# Substitutions in a nanobody against a MIP18 family-like protein

The surface this nanobody covers, on a MIP18 family-like domain-containing protein from Acidimicrobiales, spans a loop near the N-terminus, a helix, neighbouring strands, and loops and helical turns toward the C-terminus.

Target sequence: MSAPITGGETFSLASESAVVNATWSALSTVYDPELCLDVVSLGLVYDVRGNDTEVHVELTLTTPGCPASESLPAMARAAISEALGNKVAVDVRVVWDPPWSPAMMTETAARSLGFRGR

Starting nanobody: EVQLVESGGGLVQPGGSLTLSCAASGSTMIPNYWAWYRQAPGKKRELVAGIYILGRTEYMDSVKGRFTISRDNAKNSVYLQMNSLRAEDTAVYYCAAGGNPNRNPLYWGQGTLVTVSS

In silico complex, binder last:
């Protein structure tokens, strides 16, 4: 039985940063080339943190080692940089734990992939 | 369709404790973000606590040190441990999931009433 995740950090509920909001919007335009869905709908974006000078994104991939999937961090960085301009430092990290699973997709995205062949 | 179902609300004395639970039904889902909101009569709904898939947590100032949010991805659930309850904690508590954490959640529960009274 897996243990519940208990948070190790606490922050104030002041996550209304314009930089963080713009980063989430930019990530919604980044599409996985194999699945043809955006990384936010696929549940690949594990966290976004930032302020007016820097943003940090933790991203996972659906398939370790697949060449098409390995371009996503660069695509995400590019989309974020385009949206934020060059005055915000953009750091995109790939994380592997927890491993991605289809359960991390939005319901709409999961249904889309399950019903595409129909 | 995904539905979020809260449980664990009730009447409790000041200084007491309650554990709220919320589970997604209808499908397996591991959202990147779970949150608890609350709404007292005549007040605006407010974000109480949130937890990201990597375990980072957020709390409103008045509950820090008293409330602990946690998640269990295997059970598709989020929890709120509420200790040292006060009369001002009386509210309907809602769980919420998915979406952009700084904007509207994609899924909401129906709410569970917590009453803190002598």
């Amino acid at each position: 039985m897996s243990a519940p995740i208990t948070g190790g950090e606490t922050f104030s509920l002041a996550s209304e940063s314009a930089v963080v909001n713009a980063t989430w919007s930019a990530l919604s335009t980044v599409y996985d080339p194999e699945l043809c869905l955006d990384v936010v709908s696929l549940g690949l974006v594990y966290d976004v943190r930032g302020n007016d000078t820097e943003v940090h994104v933790e991203l996972t991939l659906t398939t370790p080692g697949c060449p098409a999937s390995e371009s996503l961090p660069a695509m995400a960085r590019a989309a974020i940089s385009e949206a934020l301009g060059n005055k915000v430092a953009v750091d995109v990290r790939v994380v592997w734990d927890p491993p991605w699973s289809p359960a991390m997709m939005t319901e709409t995205a999961a249904r889309s992939l399950g019903f595409r062949g129909r | 369709e995904v539905q979020l179902v809260e449980s664990g609300g009730g009447l409790v004395q000041p200084g007491g404790s309650l554990t709220l639970s919320c589970a997604a039904s209808g499908s397996t889902m591991i959202p990147n973000y779970w949150a608890w909101y609350r709404q007292a009569p005549g007040k605006k709904r407010e974000l109480v606590a949130g937890i990201y898939i990597l375990g980072r947590t957020e709390y409103m100032d008045s509950v820090k040190g008293r409330f602990t949010i946690s998640r269990d991805n295997a059970k598709n659930s989020v929890y709120l441990q509420m200790n040292s309850l006060r009369a001002e904690d009386t509210a309907v508590y809602y769980c919420a999931a998915g979406g952009n954490p700084n904007r509207n959640p994609l899924y909401w529960g129906q709410g569970t009433l917590v009453t803190v009274s002598s």

Numbering runs sequentially along each chain, without an antibody scheme. At the start, the binder's CDR1 loop lies against target A103 and M104, CDR2 covers the region around target Y46, and CDR3 meets target W24.

All structures and outcomes here are computed predictions, untested by experiment. Each mutant is built on and compared with the template, the best design so far.

## N100R and P101R

If N100R and P101R are made, the binder is predicted to bind better. Position 100 rests on target W24 before and after. Binder R101 leaves the proline's place on that ring to touch target L13, hydrogen-bond to the A14 backbone and form a salt bridge with E16. Charge pairing plausibly helps, though the substitutions are not separated. Both enter the template.

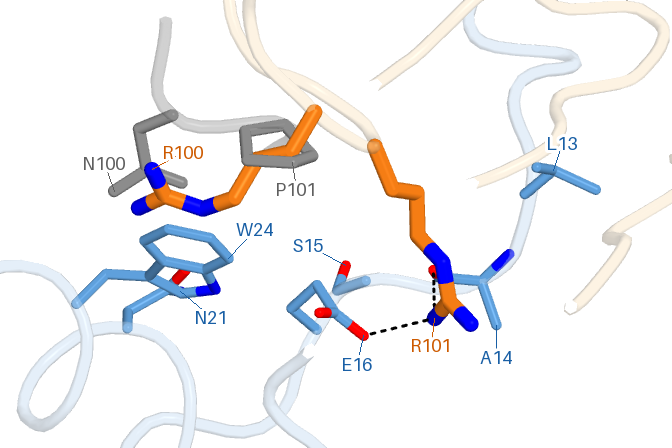
P101R and N100R near target L13, A14, E16 and W24, with old side chains gray, new ones orange and target residues blue. Here and below, any dashes link polar atoms that lie close in one sampled model; the text goes by what most predictions agree on, which may be fewer bonds.

## N102Y

Carrying N102Y, the binder forms a weaker predicted interaction than the template. Binder N102 hydrogen-bonds to target S12 and the A14 backbone, whereas tyrosine finds no lasting partner. The ring may be too bulky to replace a small amide here. The template keeps N102.

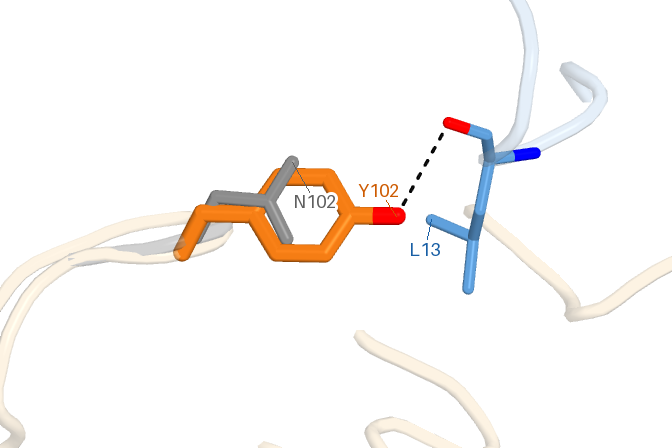
N102Y near target L13, with the old binder laid onto the new pose.

## I53W, R100Y and N102V

The thing to know about I53W, R100Y and N102V is that together they greatly weaken predicted binding. In the template, I53 nestles against target Y46, P98 and M104, while binder R100 and N102 meet target W24 and the N-terminal loop. The mutant cannot be placed reliably, so crowding by tryptophan or lost hydrogen bonds remain guesses. None is kept.

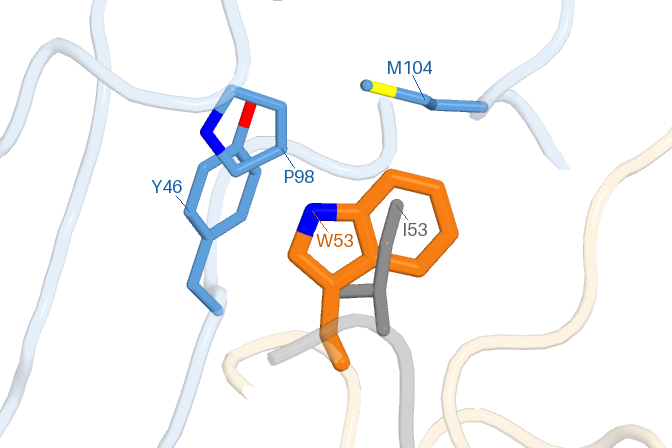
I53W beside target Y46, P98 and M104.

## M29L, I53V and L106W

With M29L, I53V and L106W, the binder is expected to bind better. Position 29 only grazes the target either way, and the shorter V53 keeps target Y46 and P98 but loses M104. Binder W106 spreads over target M104, M105 and T106, where leucine merely brushed T106. The broad indole is a likely contributor, although it is not tested alone. All three are carried forward.

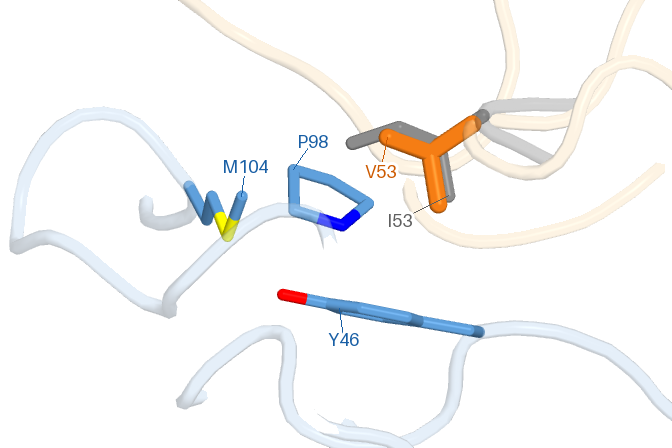
I53V beside target Y46, P98 and M104.

## L54I

Carrying L54I, the binder has a far weaker modelled interaction than the template. Binder L54 lies against target Y46 and E58, while the isoleucine mutant has no dependable pose. These side chains are equal in size and similarly hydrophobic, which suggests that shape matters: isoleucine branches closer to the backbone. Leucine stays.

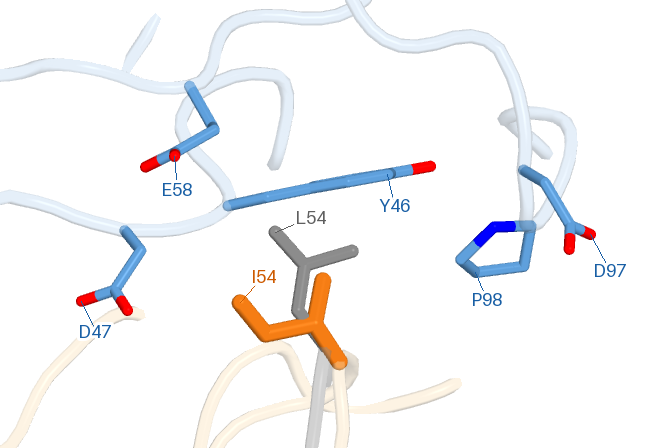
L54I near target Y46, E58 and P98, with the mutant laid onto the template's pose.

## R103E and W106L

Together, R103E and W106L sharply weaken the predicted interaction. Position 103 has no stable contact in either form. Leucine at 106 gives up the tryptophan's hold on target M104, M105 and T106, and the binder shifts. This fits a role for the large ring, but the charge reversal may also cost something. The template is unchanged.

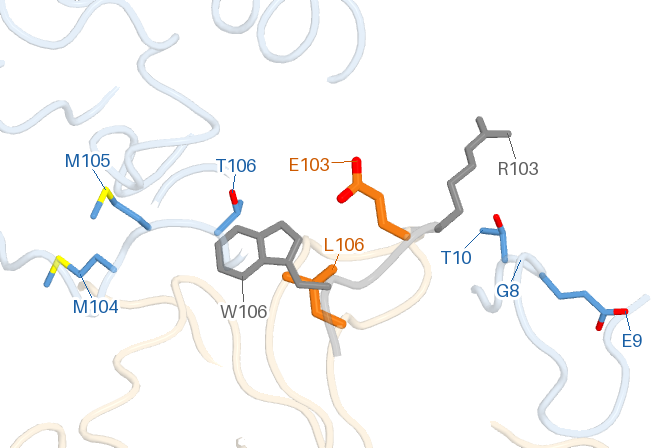
W106L and R103E, with target G8 to T10 and M104 to T106.

## V53M

If V53M is made, the binder is predicted to bind better. Methionine keeps valine's contacts with target Y46 and P98 and extends to M104, while binder N32 gains a hydrogen bond to the target Y46 backbone. Isoleucine also reached target M104, so reach is not unique to methionine, but a long, flexible chain seems to fill this hydrophobic patch better than valine. M53 joins the template.

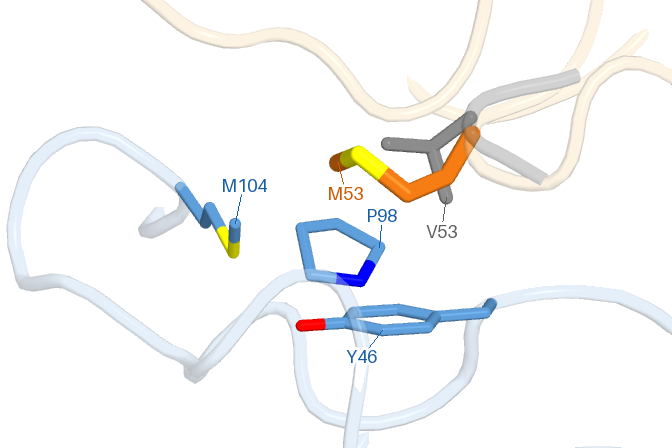
V53M beside target Y46, P98 and M104.

## S27L and R101Y

With S27L and R101Y, the computed interaction is far weaker than the template's. Binder S27 hydrogen-bonds to the target G117 backbone and touches R118; leucine does neither. Binder Y101 lies along target E16, V20, N21 and W24 but lacks arginine's salt bridge and backbone hydrogen bond, and the pose moves. The new packing apparently cannot replace these polar links. Neither is kept.

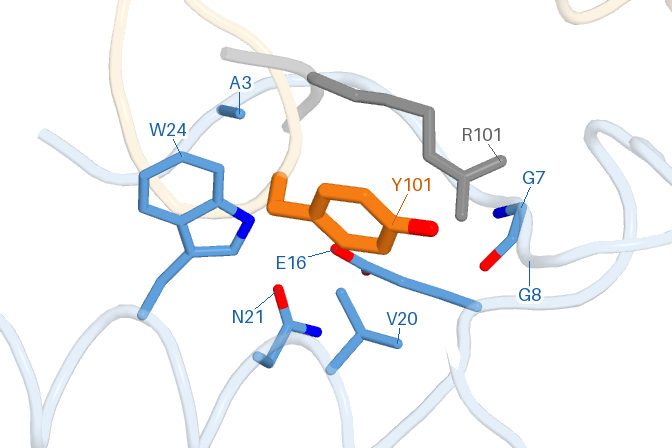
R101Y near target E16, V20, N21 and W24, with the old binder laid onto the new pose.

## G99R

The thing to know about G99R is that it greatly weakens predicted binding. Glycine skims target W24, whereas arginine presses on W24 and V40, and binder R100 and R103 gain salt bridges to target E16. Meanwhile, CDR1 loses some packing on target A103 and M104. The contacts do not readily explain so large a drop; perhaps the loop needs glycine's flexibility. G99 stays.

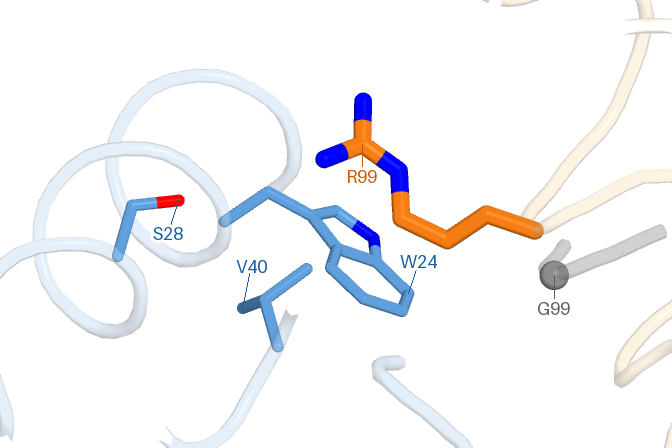
G99R beside target W24, S28 and V40.

## T28S

If T28S is made, the binder is expected to bind about equally well. Removing threonine's methyl group loosens the contact with target A103, and binder R100 gains a salt bridge to target E16. Either the methyl matters little or the changes offset each other. The template retains T28.

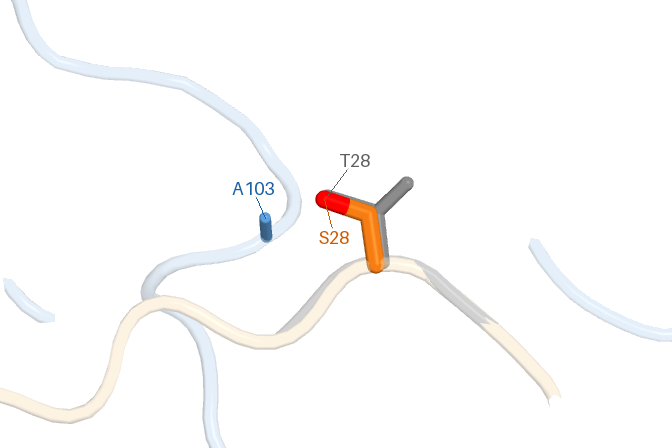
T28S beside target A103.

## T28S, M53I and E58T

Carrying T28S, M53I and E58T, the binder forms a weaker predicted interaction than the template. Binder S28 only brushes the target, and I53 keeps methionine's partners. Threonine at binder position 58 removes a negative charge near target E16 but also loses target L13. The pose shifts, and binder R101 loses its salt bridge and backbone hydrogen bond. Since T28S alone is neutral, suspicion falls on the other two substitutions or the combination. None is adopted.

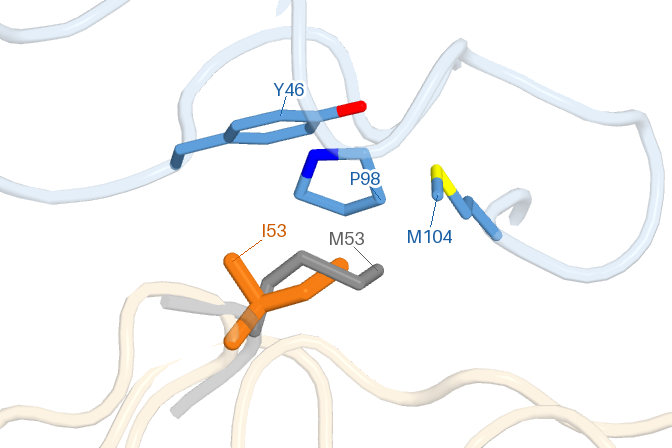
M53I beside target Y46, P98 and M104.

## L54T, R101S and N102G

The combination of L54T, R101S and N102G severely weakens the modelled interaction. Binder L54 touches target Y46, E58 and V95, of which threonine keeps only Y46. Serine at 101 hydrogen-bonds to target W24 in place of arginine's grip on L13, A14 and E16, and glycine at 102 loses a faint contact with target E16. Two parts of the interface seem to suffer at once. The template stands.

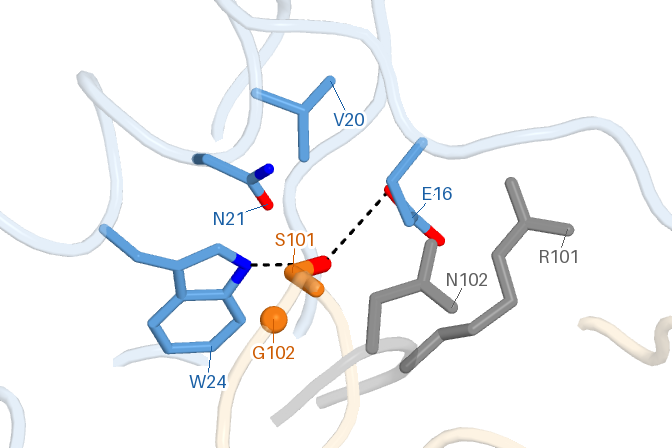
R101S and N102G near target E16, V20, N21 and W24, with the old binder laid onto the new pose.

## T28M, L29I and L54A

If T28M, L29I and L54A are made, predicted binding is far worse. The binder adopts a different pose: position 28 leaves target A103, position 29 moves to target E16 and V20, and A54 just grazes target T106. Losing leucine's fit against target Y46, E58 and V95 could unseat CDR2, though the CDR1 changes may share responsibility. All three are dropped.

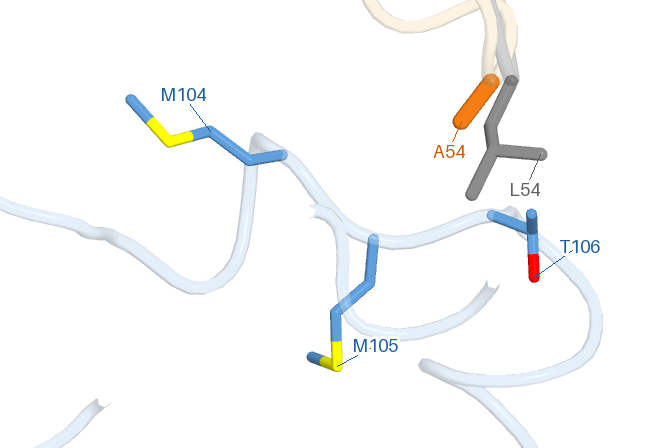
L54A near target M104, M105 and T106, with the old binder laid onto the new pose.

## S27Q, M53F and R101T

Carrying S27Q, M53F and R101T, the binder has a much weaker computed interaction than the template. Phenylalanine still meets target Y46, P98 and M104, but the binder sits differently. Its Q27 loses target G117 and R118, and its T101 touches target V40 instead of the loop around E16. Covering the hydrophobic patch appears insufficient by itself. None is retained.

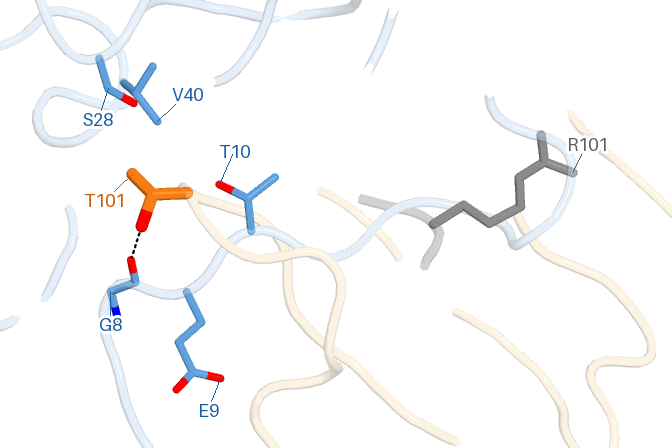
R101T with target G8 to T10, S28 and V40, the old binder laid onto the new pose.

## M53I and R101V

The point about M53I with R101V is that the pair weakens predicted binding. Isoleucine keeps methionine's partners, although binder N32 loses target Y46 as the pose shifts. Valine at 101 rests on target W24 and cannot pair with E16 as arginine does. Either change could contribute, and the template keeps M53 and R101.

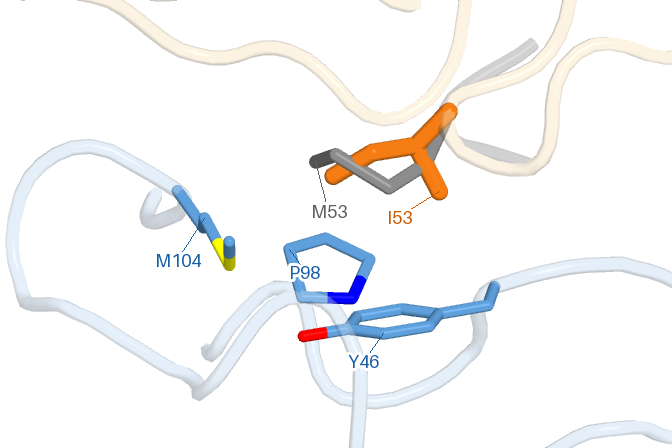
M53I against target Y46, P98 and M104.

## M53I and L54T

If M53I and L54T are made, the binder is predicted to bind far worse. Isoleucine again touches target Y46, P98 and M104, while the smaller, polar T54 keeps target Y46 but loses E58 and V95. Other mutants containing M53I fall less far, which points toward L54T without isolating it. Neither is kept.

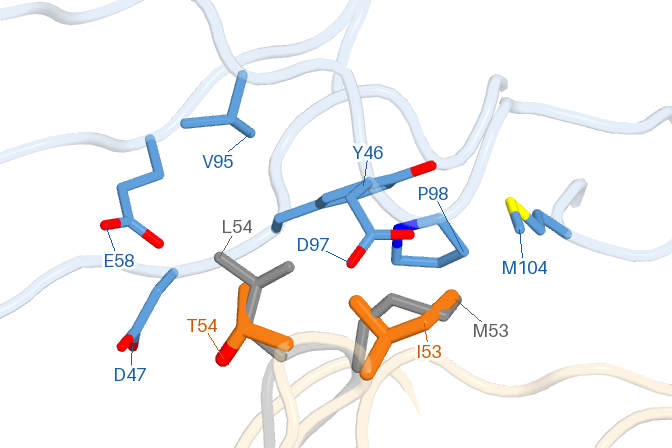
M53I and L54T among target Y46, E58, V95, P98 and M104.

## The resulting design

The best design overall is the template formed by V53M, and its predicted binding is far better than the start's. It differs from the start by M29L, I53M, N100R, P101R and L106W, and its interface is modelled with confidence.

Final sequence: EVQLVESGGGLVQPGGSLTLSCAASGSTLIPNYWAWYRQAPGKKRELVAGIYMLGRTEYMDSVKGRFTISRDNAKNSVYLQMNSLRAEDTAVYYCAAGGRRNRNPWYWGQGTLVTVSS

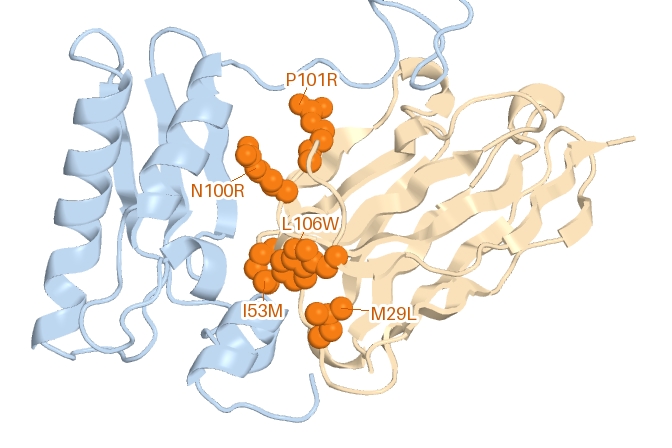
The final complex, with the target pale blue, the binder pale orange and side chains that differ from the start as orange spheres.

## What this target wants

The predictions favor hydrophobic CDR2 side chains around target Y46: methionine at binder position 53, reaching target P98 and M104, and leucine at 54, reaching target E58 and V95. In CDR3 they favor arginine at 101 to pair with target E16, arginine at 100 beside target N21 and W24, and tryptophan at 106 against target T106, although the support for these comes from combined substitutions.

The favored design also keeps hydrogen bonds from binder S27, I30 and N32 to the target backbone. Binder position 28 accepts threonine or serine.

The predictions argue against replacing binder L54, even with its isomer, against giving up the charge at 101, and against arginine at 99 or tyrosine at 102. Added contacts at one position need not improve the whole interface.